# Designing a minibinder for a penicillin-binding C-terminal domain-containing protein

The target, possibly a single domain of this protein from unclassified Elusimicrobiota: MSKIAERLAVEKTTHINIAYPIEGEIVSSPHYTFQIGTAPEAMRVAVSIDGGEWQPCREALGLWWHDWQDYQPGRHQIQVRIEKERGRMEISPIRRFLVQF

The starting binder, 79 residues long: QEEEEIKELLKKFSEFGIKVIFDEKTGYYKFFDKNGNFILALSRENLIRLFREEKTDEEDRLAETILLEIFKRHLKKQQ

In silico complex, binder last:
């Protein structure tokens, strides 16, 4: 059994894909919707905006969505948390983007 | 057949001032409001699933409601 293959399999099976915003995206609208993809085993998904409390996402079309508004211009970040079977949690790296209006 | 459905859907979005750009590298259709602001992106499969006339289950009806609310929110700012 190859431990390298096991590690690559884990690394290749990204459980959290922050589709939007992309890294460094410039947001110019007064409303934005975060768009997150996950592996099928995700049971619940939440987002933390600028280090804030975890807020739930809604599931639709096999994706997860969170509407965001009333934000200020400047640098922003999000992290995504998924809940899997048996209460296991996974948290994404920070995704950074910019609001400019 | 599906290509014609997509064509008709994109034409309808254009009539409402929503610009749709197909990104060949990702396979996603990106939707922008009339001011050029990004709204959301959908795969070809999800675009057809979202806007086909006949919904086959409650998950698809709920998804339609959710996604249309997102579009509607962006369209309101275009007043």

The site spans target strands carrying Tyr20, Thr33, Gln35, Arg58, Ala60, Trp65 and Asp67, along with loop residues Ser28 to His31 and Leu61. All structures and outcomes here are computed predictions, and none comes from an experiment.

Every change is made in the binder. Each design is compared with the parent, the best design up to that point.

## The surface around the target's Trp65

What does Leu40→Asn do in strand 3? It is predicted to destabilize the complex greatly. Leu40 rests on the target's Trp65, whereas the variant has no reliable placement. A polar amide is probably a poor substitute for leucine against an indole ring.

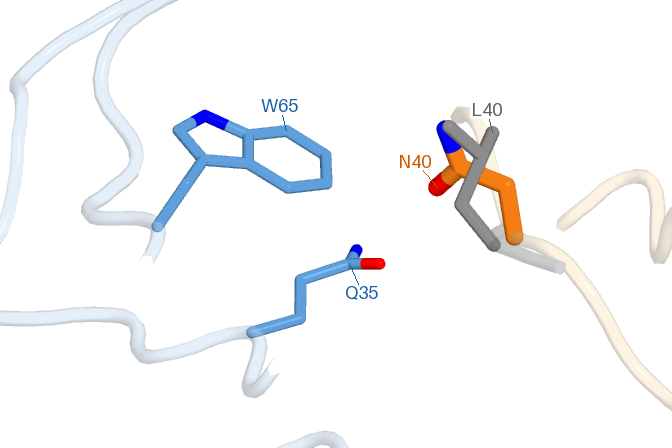
Leu40→Asn overlaid on the parent's pose near target Gln35 and Trp65, with the old side chain gray, the new one orange and target residues blue. The close-ups each come from a single predicted structure, whose polar contacts are dashed; the text follows the consensus of the predictions, so the two can differ.

How does Leu40→Val/Glu69→Asp/Ile70→Val fare? It is a large predicted loss, with no dependable pose. In the parent, Leu40 and Ile70 cover the target's Trp65, Ile70 also meets its Thr33, and Glu69 forms a salt bridge with its Arg58. Shortening all three may leave gaps, though their separate effects are unknown.

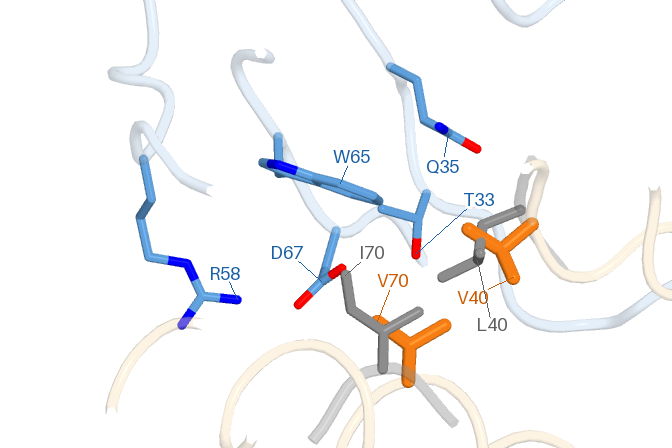
Ile70→Val and Leu40→Val beside target Thr33, Arg58 and Trp65.

What about Asn46→Phe/Ile70→Leu/Arg73→Lys? This design comes out far behind in the prediction and cannot be placed with confidence. Phenylalanine cannot make Asn46's hydrogen bond to the backbone of the target's Leu61. Leucine alters the shape offered to target Trp65, and lysine may not reproduce Arg73's salt bridge with target Asp67. Any of these could contribute.

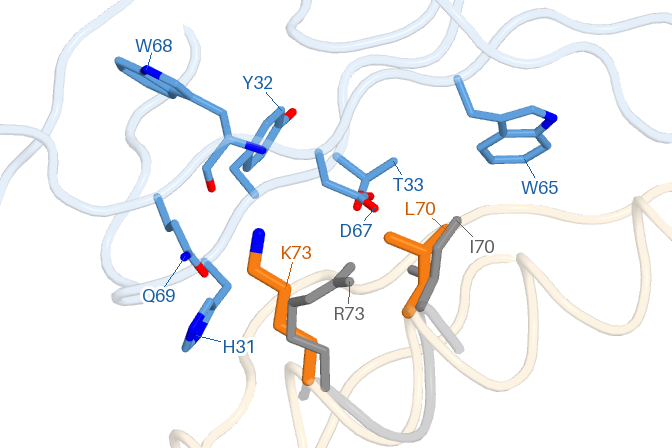
Arg73→Lys and Ile70→Leu on the parent's pose near target His31, Trp65 and Asp67.

## The polar contacts of helix 3

What follows from His74→Asn? The change is expected to hurt badly, and the binding mode becomes uncertain. His74 only grazes the target's Ser29 and His31, so its contacts do not explain a loss this large.

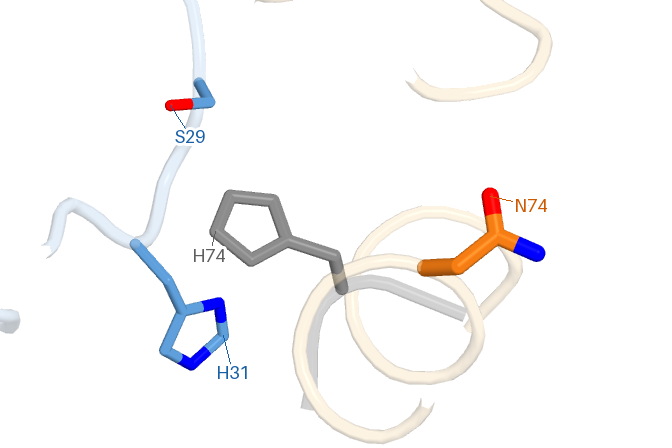
His74→Asn on the parent's pose near target Ser29 and His31.

How does the complex respond to Glu69→Lys? The result is far inferior by the score, with no trustworthy pose. Glu69 pairs with the target's Arg58, and lysine probably turns that attraction into repulsion.

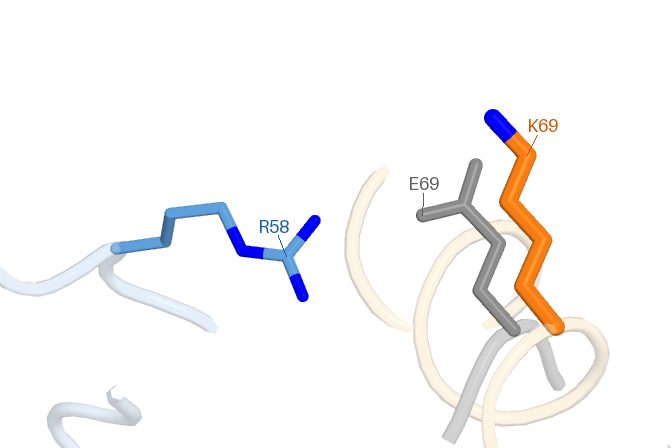
Glu69→Lys on the parent's pose beside target Arg58.

Where does Leu40→Asn/Arg49→Asn/Arg73→Phe land? It falls far behind in the prediction, without a settled pose. Shortening Arg49 may remove its contact with the target's Leu61, and phenylalanine at 73 cannot form a salt bridge with target Asp67. Since Leu40→Asn is a large predicted loss alone, little can be learned about the other two.

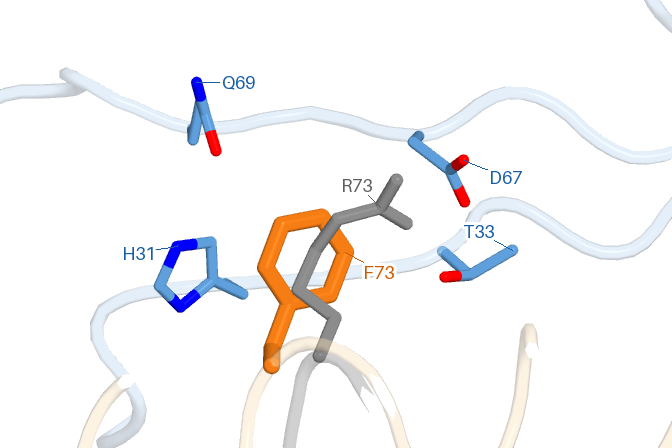
Arg73→Phe on the parent's pose near target His31, Thr33 and Asp67.

## The helices around the target's Ala60 and Leu61

What happens with Leu50→Phe in helix 2? It is predicted to destabilize the complex. Like the leucine, the ring touches the target's Leu61, but the binder adopts a different pose. The extra bulk may not fit the original arrangement.

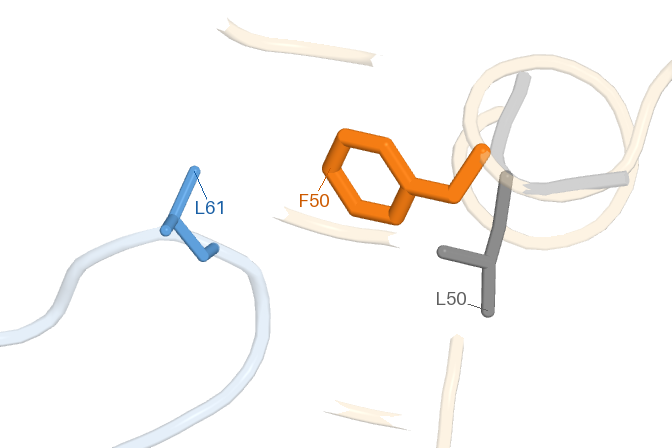
Leu50→Phe beside target Leu61, with the old binder overlaid on the new pose.

How does Asn46→Ile/Ile66→Trp/Arg73→Asp compare? It is a predicted loss. Ile46 still touches the target's Leu61 but lacks the backbone hydrogen bond. Trp66 keeps Ile66's contacts with target Arg58 and Ala60 and also reaches Trp65. Asp73 gives up the salt bridge to target Asp67 and only brushes His31.

The binder's Ala63 and Ile70 also lose touch with target Ala60 and Thr33, respectively. The added aromatic contact apparently does not offset these losses.

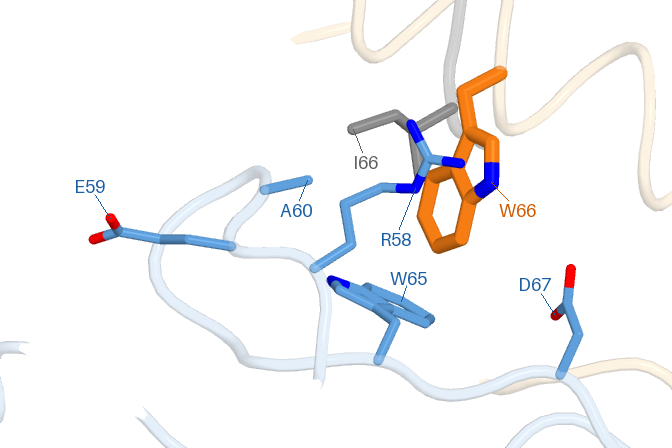
Ile66→Trp among target Arg58, Ala60 and Trp65.

What is the effect of Ala63→Ile in helix 3? A large predicted loss follows, and the pose is unresolved. Ala63 lies against the target's Ala60 and Leu61, where a branched side chain probably has too little room.

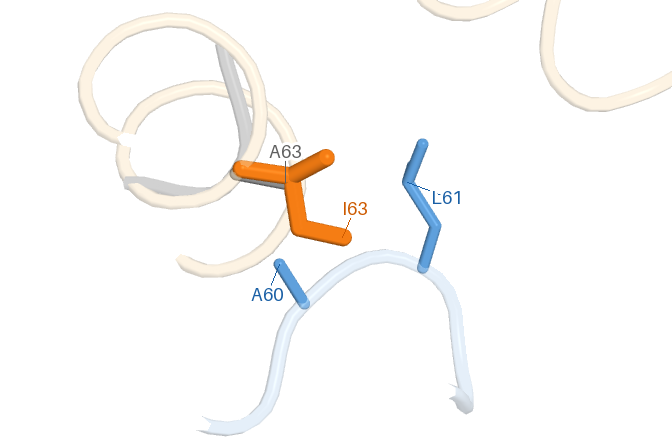
Ala63→Ile on the parent's pose against target Ala60 and Leu61.

## The binder's sheet and the adjoining helix

What does Lys30→Leu do in strand 2? It is expected to hurt severely, leaving no reliable placement. Lys30 lies against the target's Tyr20. Leucine could also contact a ring, so this alone does not explain the result, and lysine's length or charge may matter.

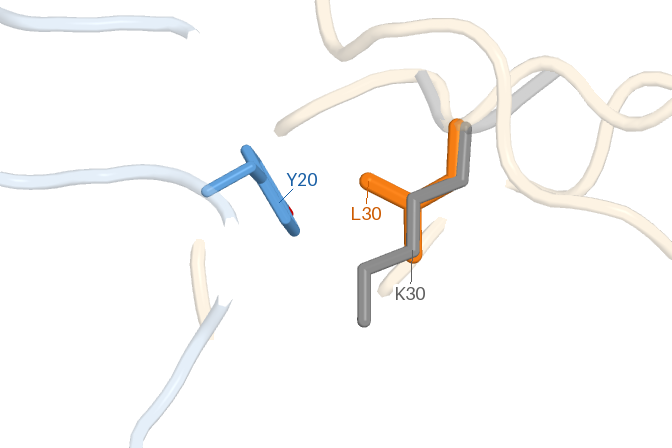
Lys30→Leu on the parent's pose beside target Tyr20.

How does Asn37→His/Ala41→His/Ile66→Gln turn out? It is far inferior by the score, and its docking is uncertain. In the parent, Asn37 touches the target's Ser29, and Ile66 meets its Arg58 and Ala60. Ala41 sits against target Tyr20 while its backbone hydrogen-bonds to Gln35. Crowding at 41 or added polarity at 66 could be responsible, but neither is isolated.

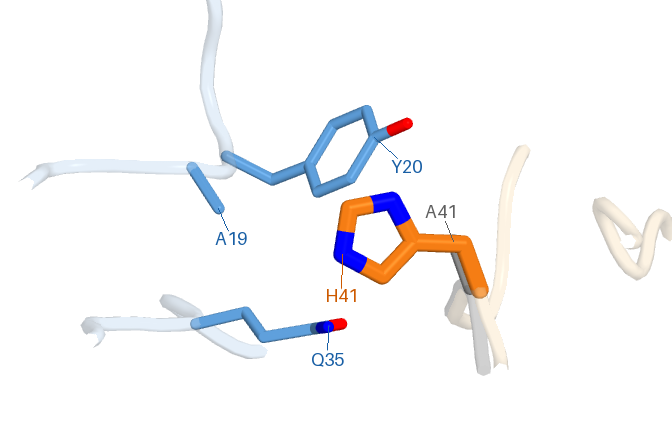
Ala41→His on the parent's pose near target Ala19, Tyr20 and Gln35.

What comes of Leu67→Ile in helix 3? The prediction is essentially unchanged, and the parent is kept. Both isomers contact the target's Leu61 and Trp65, suggesting that this hydrophobic position tolerates a shift in branching.

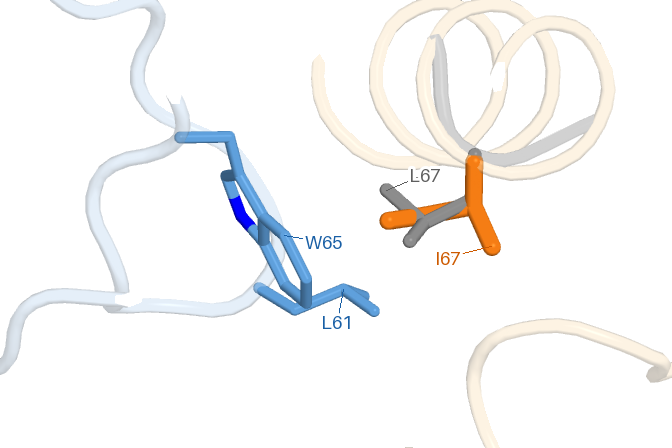
Leu67→Ile between target Leu61 and Trp65, with the old binder overlaid on the new pose.

And Lys30→Glu/Leu42→Asn/Ala63→Ser? The combination is predicted to destabilize the complex strongly, and no convincing pose emerges. It reverses a charge beside the target's Tyr20, makes a contact with its Trp65 polar, and brings a hydroxyl toward its Ala60 and Leu61. Lost hydrophobic contact is a plausible cause, though the changes cannot be separated.

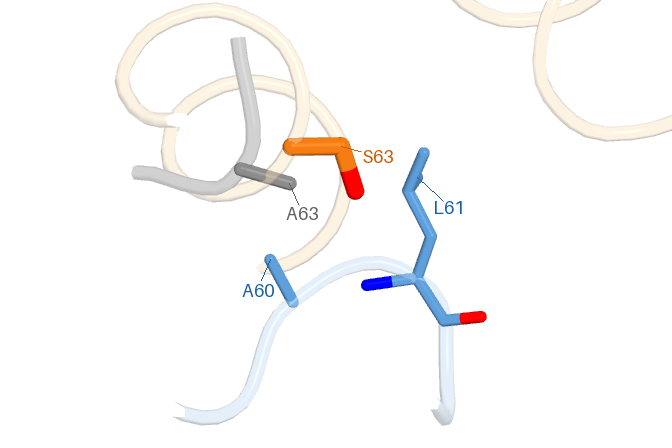
Ala63→Ser on the parent's pose against target Ala60 and Leu61.

What does Ala41→Leu do in strand 3? It comes out far behind in the prediction, with an unreliable pose. A larger side chain against the target's Tyr20 may push the strand away and break its backbone hydrogen bond to target Gln35. That would also fit the earlier design containing His41.

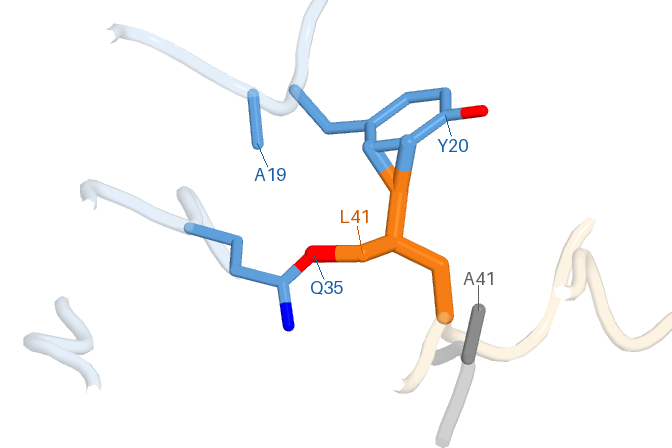
Ala41→Leu near target Ala19, Tyr20 and Gln35.

## The loop from Ser28 to His31 and the wider interface

How does His74→Ser fare? It is a large predicted loss, and the binder's position is left in doubt. As with asparagine, removing a faint contact with the target's Ser29 and His31 hardly accounts for this. The imidazole may have a role that these contacts do not reveal.

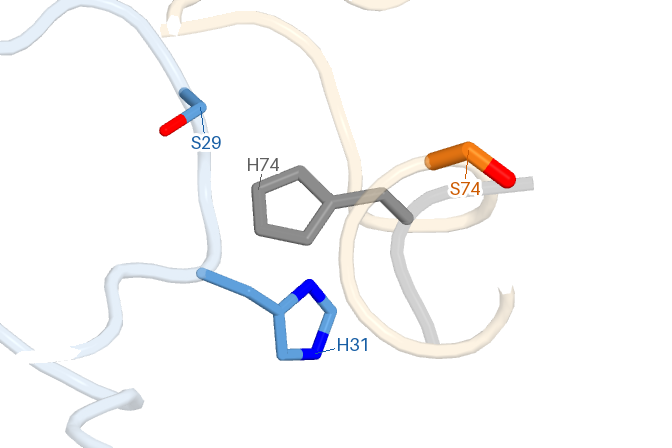
His74→Ser on the parent's pose near target Ser29 and His31.

What happens with Asn37→Phe in a binder loop? It is predicted to stabilize the complex greatly and becomes the new parent. Asparagine touches only the target's Ser29, while phenylalanine spreads across Ser28, Ser29 and Pro30. The binder's Lys77 also gains contact with target His31.

A broad nonpolar ring probably suits this loop, since aromatic faces sit well against proline. The earlier His37 came with other changes, so it is no clean test of a ring here.

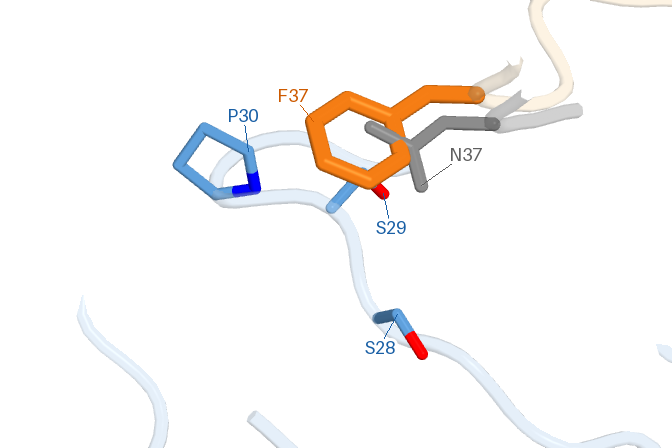
Asn37→Phe beside target Ser28, Ser29 and Pro30.

What does Phe38→Leu/Ala41→Val/Arg73→Lys do to this parent? It is expected to hurt greatly, and no dependable pose remains. The design removes Phe38's ring from the target's Tyr20 and Tyr32, and alters Arg73's contact with its Asp67. Valine adds bulk at 41, echoing the histidine and leucine designs, but cannot be singled out.

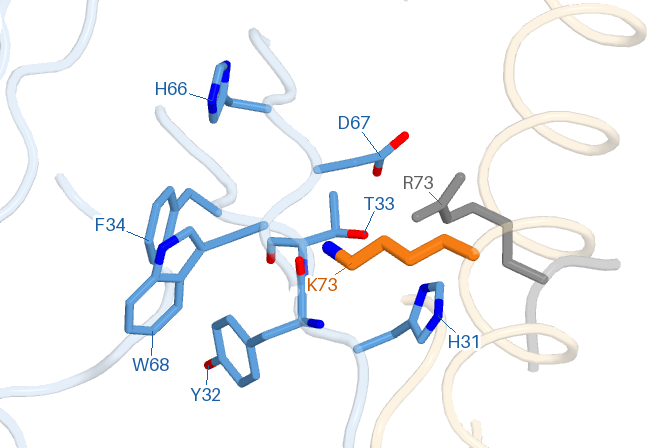
Arg73→Lys on the parent's pose near target His31, Thr33 and Asp67.

How does Thr56→Lys/Glu69→Asp/Lys77→Ala compare? It comes out ahead in the prediction, and all three changes are carried forward. Position 56 has no lasting target contact before or after. Asp69 retains the salt bridge with the target's Arg58, and Ala77 touches target Pro30 where Lys77 touched His31.

The binder's Arg73 gains contact with target His31, and His74 now meets target Tyr32 and hydrogen-bonds to Thr33. Meanwhile, binder Lys30 leaves target Tyr20, and binder Phe38 leaves target Tyr32. Helix 3 may be settling more closely, although no single change can take the credit.

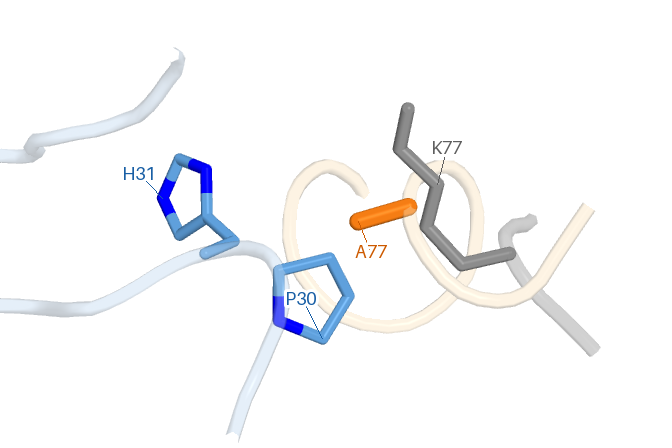
Lys77→Ala near target Pro30 and His31.

What about Leu40→Asn/Asn46→Gln/Arg49→Gln? This design is far inferior by the score and has no secure placement. Glutamines at 46 and 49 could disturb the hydrogen bond and side-chain contacts with the target's Leu61. However, Leu40→Asn beside target Trp65 is heavily disfavored alone in the starting binder and may be enough to explain the result.

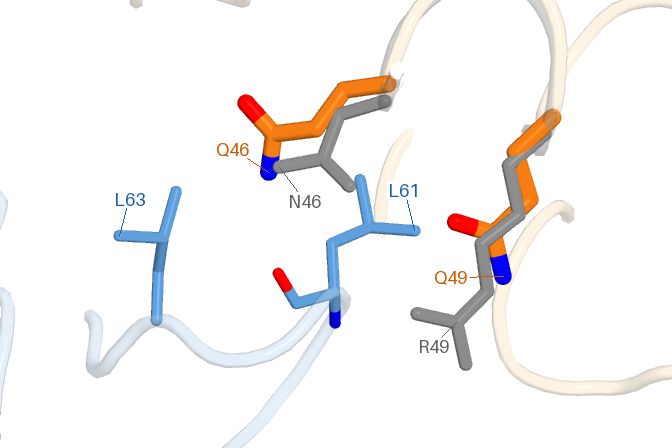
Asn46→Gln and Arg49→Gln on the parent's pose near target Leu61 and Leu63.

## What the target wants from a binder

The best design carries Asn37→Phe/Thr56→Lys/Glu69→Asp/Lys77→Ala. It comes out far ahead of the start in the prediction, and its interface is modelled with confidence.

Its sequence: QEEEEIKELLKKFSEFGIKVIFDEKTGYYKFFDKNGFFILALSRENLIRLFREEKKDEEDRLAETILLDIFKRHLKAQQ

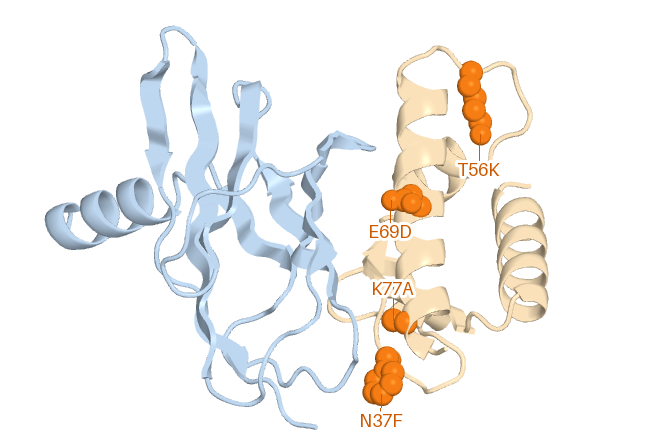
The whole final complex, with the target pale blue, the binder pale orange and the side chains that differ from the start as orange spheres.

The predictions favor a hydrophobic core over the target's Trp65 and Leu61, supplied by binder Leu40, Leu42, Leu50, Leu67 and Ile70, with isoleucine about equally acceptable at 67. They favor small alanines at 41 and 63, where the binder closely approaches the target's Tyr20 and Ala60. The clearest single gain is phenylalanine at 37, against the target's Ser28 to Pro30.

Around that core, the predictions favor an acidic residue at 69 facing target Arg58, and histidine at 74. The best design also keeps Asn46's hydrogen bond to the backbone of target Leu61, Phe38 against target Tyr20, and Arg73 near target His31 and Asp67, though none of these three is changed alone.

The predictions argue against a polar amide at 40, added bulk at 41, 50 or 63, and a positive charge at 69. They also disfavor the replacements tried for Lys30 and His74, even though the starting contacts do not explain why.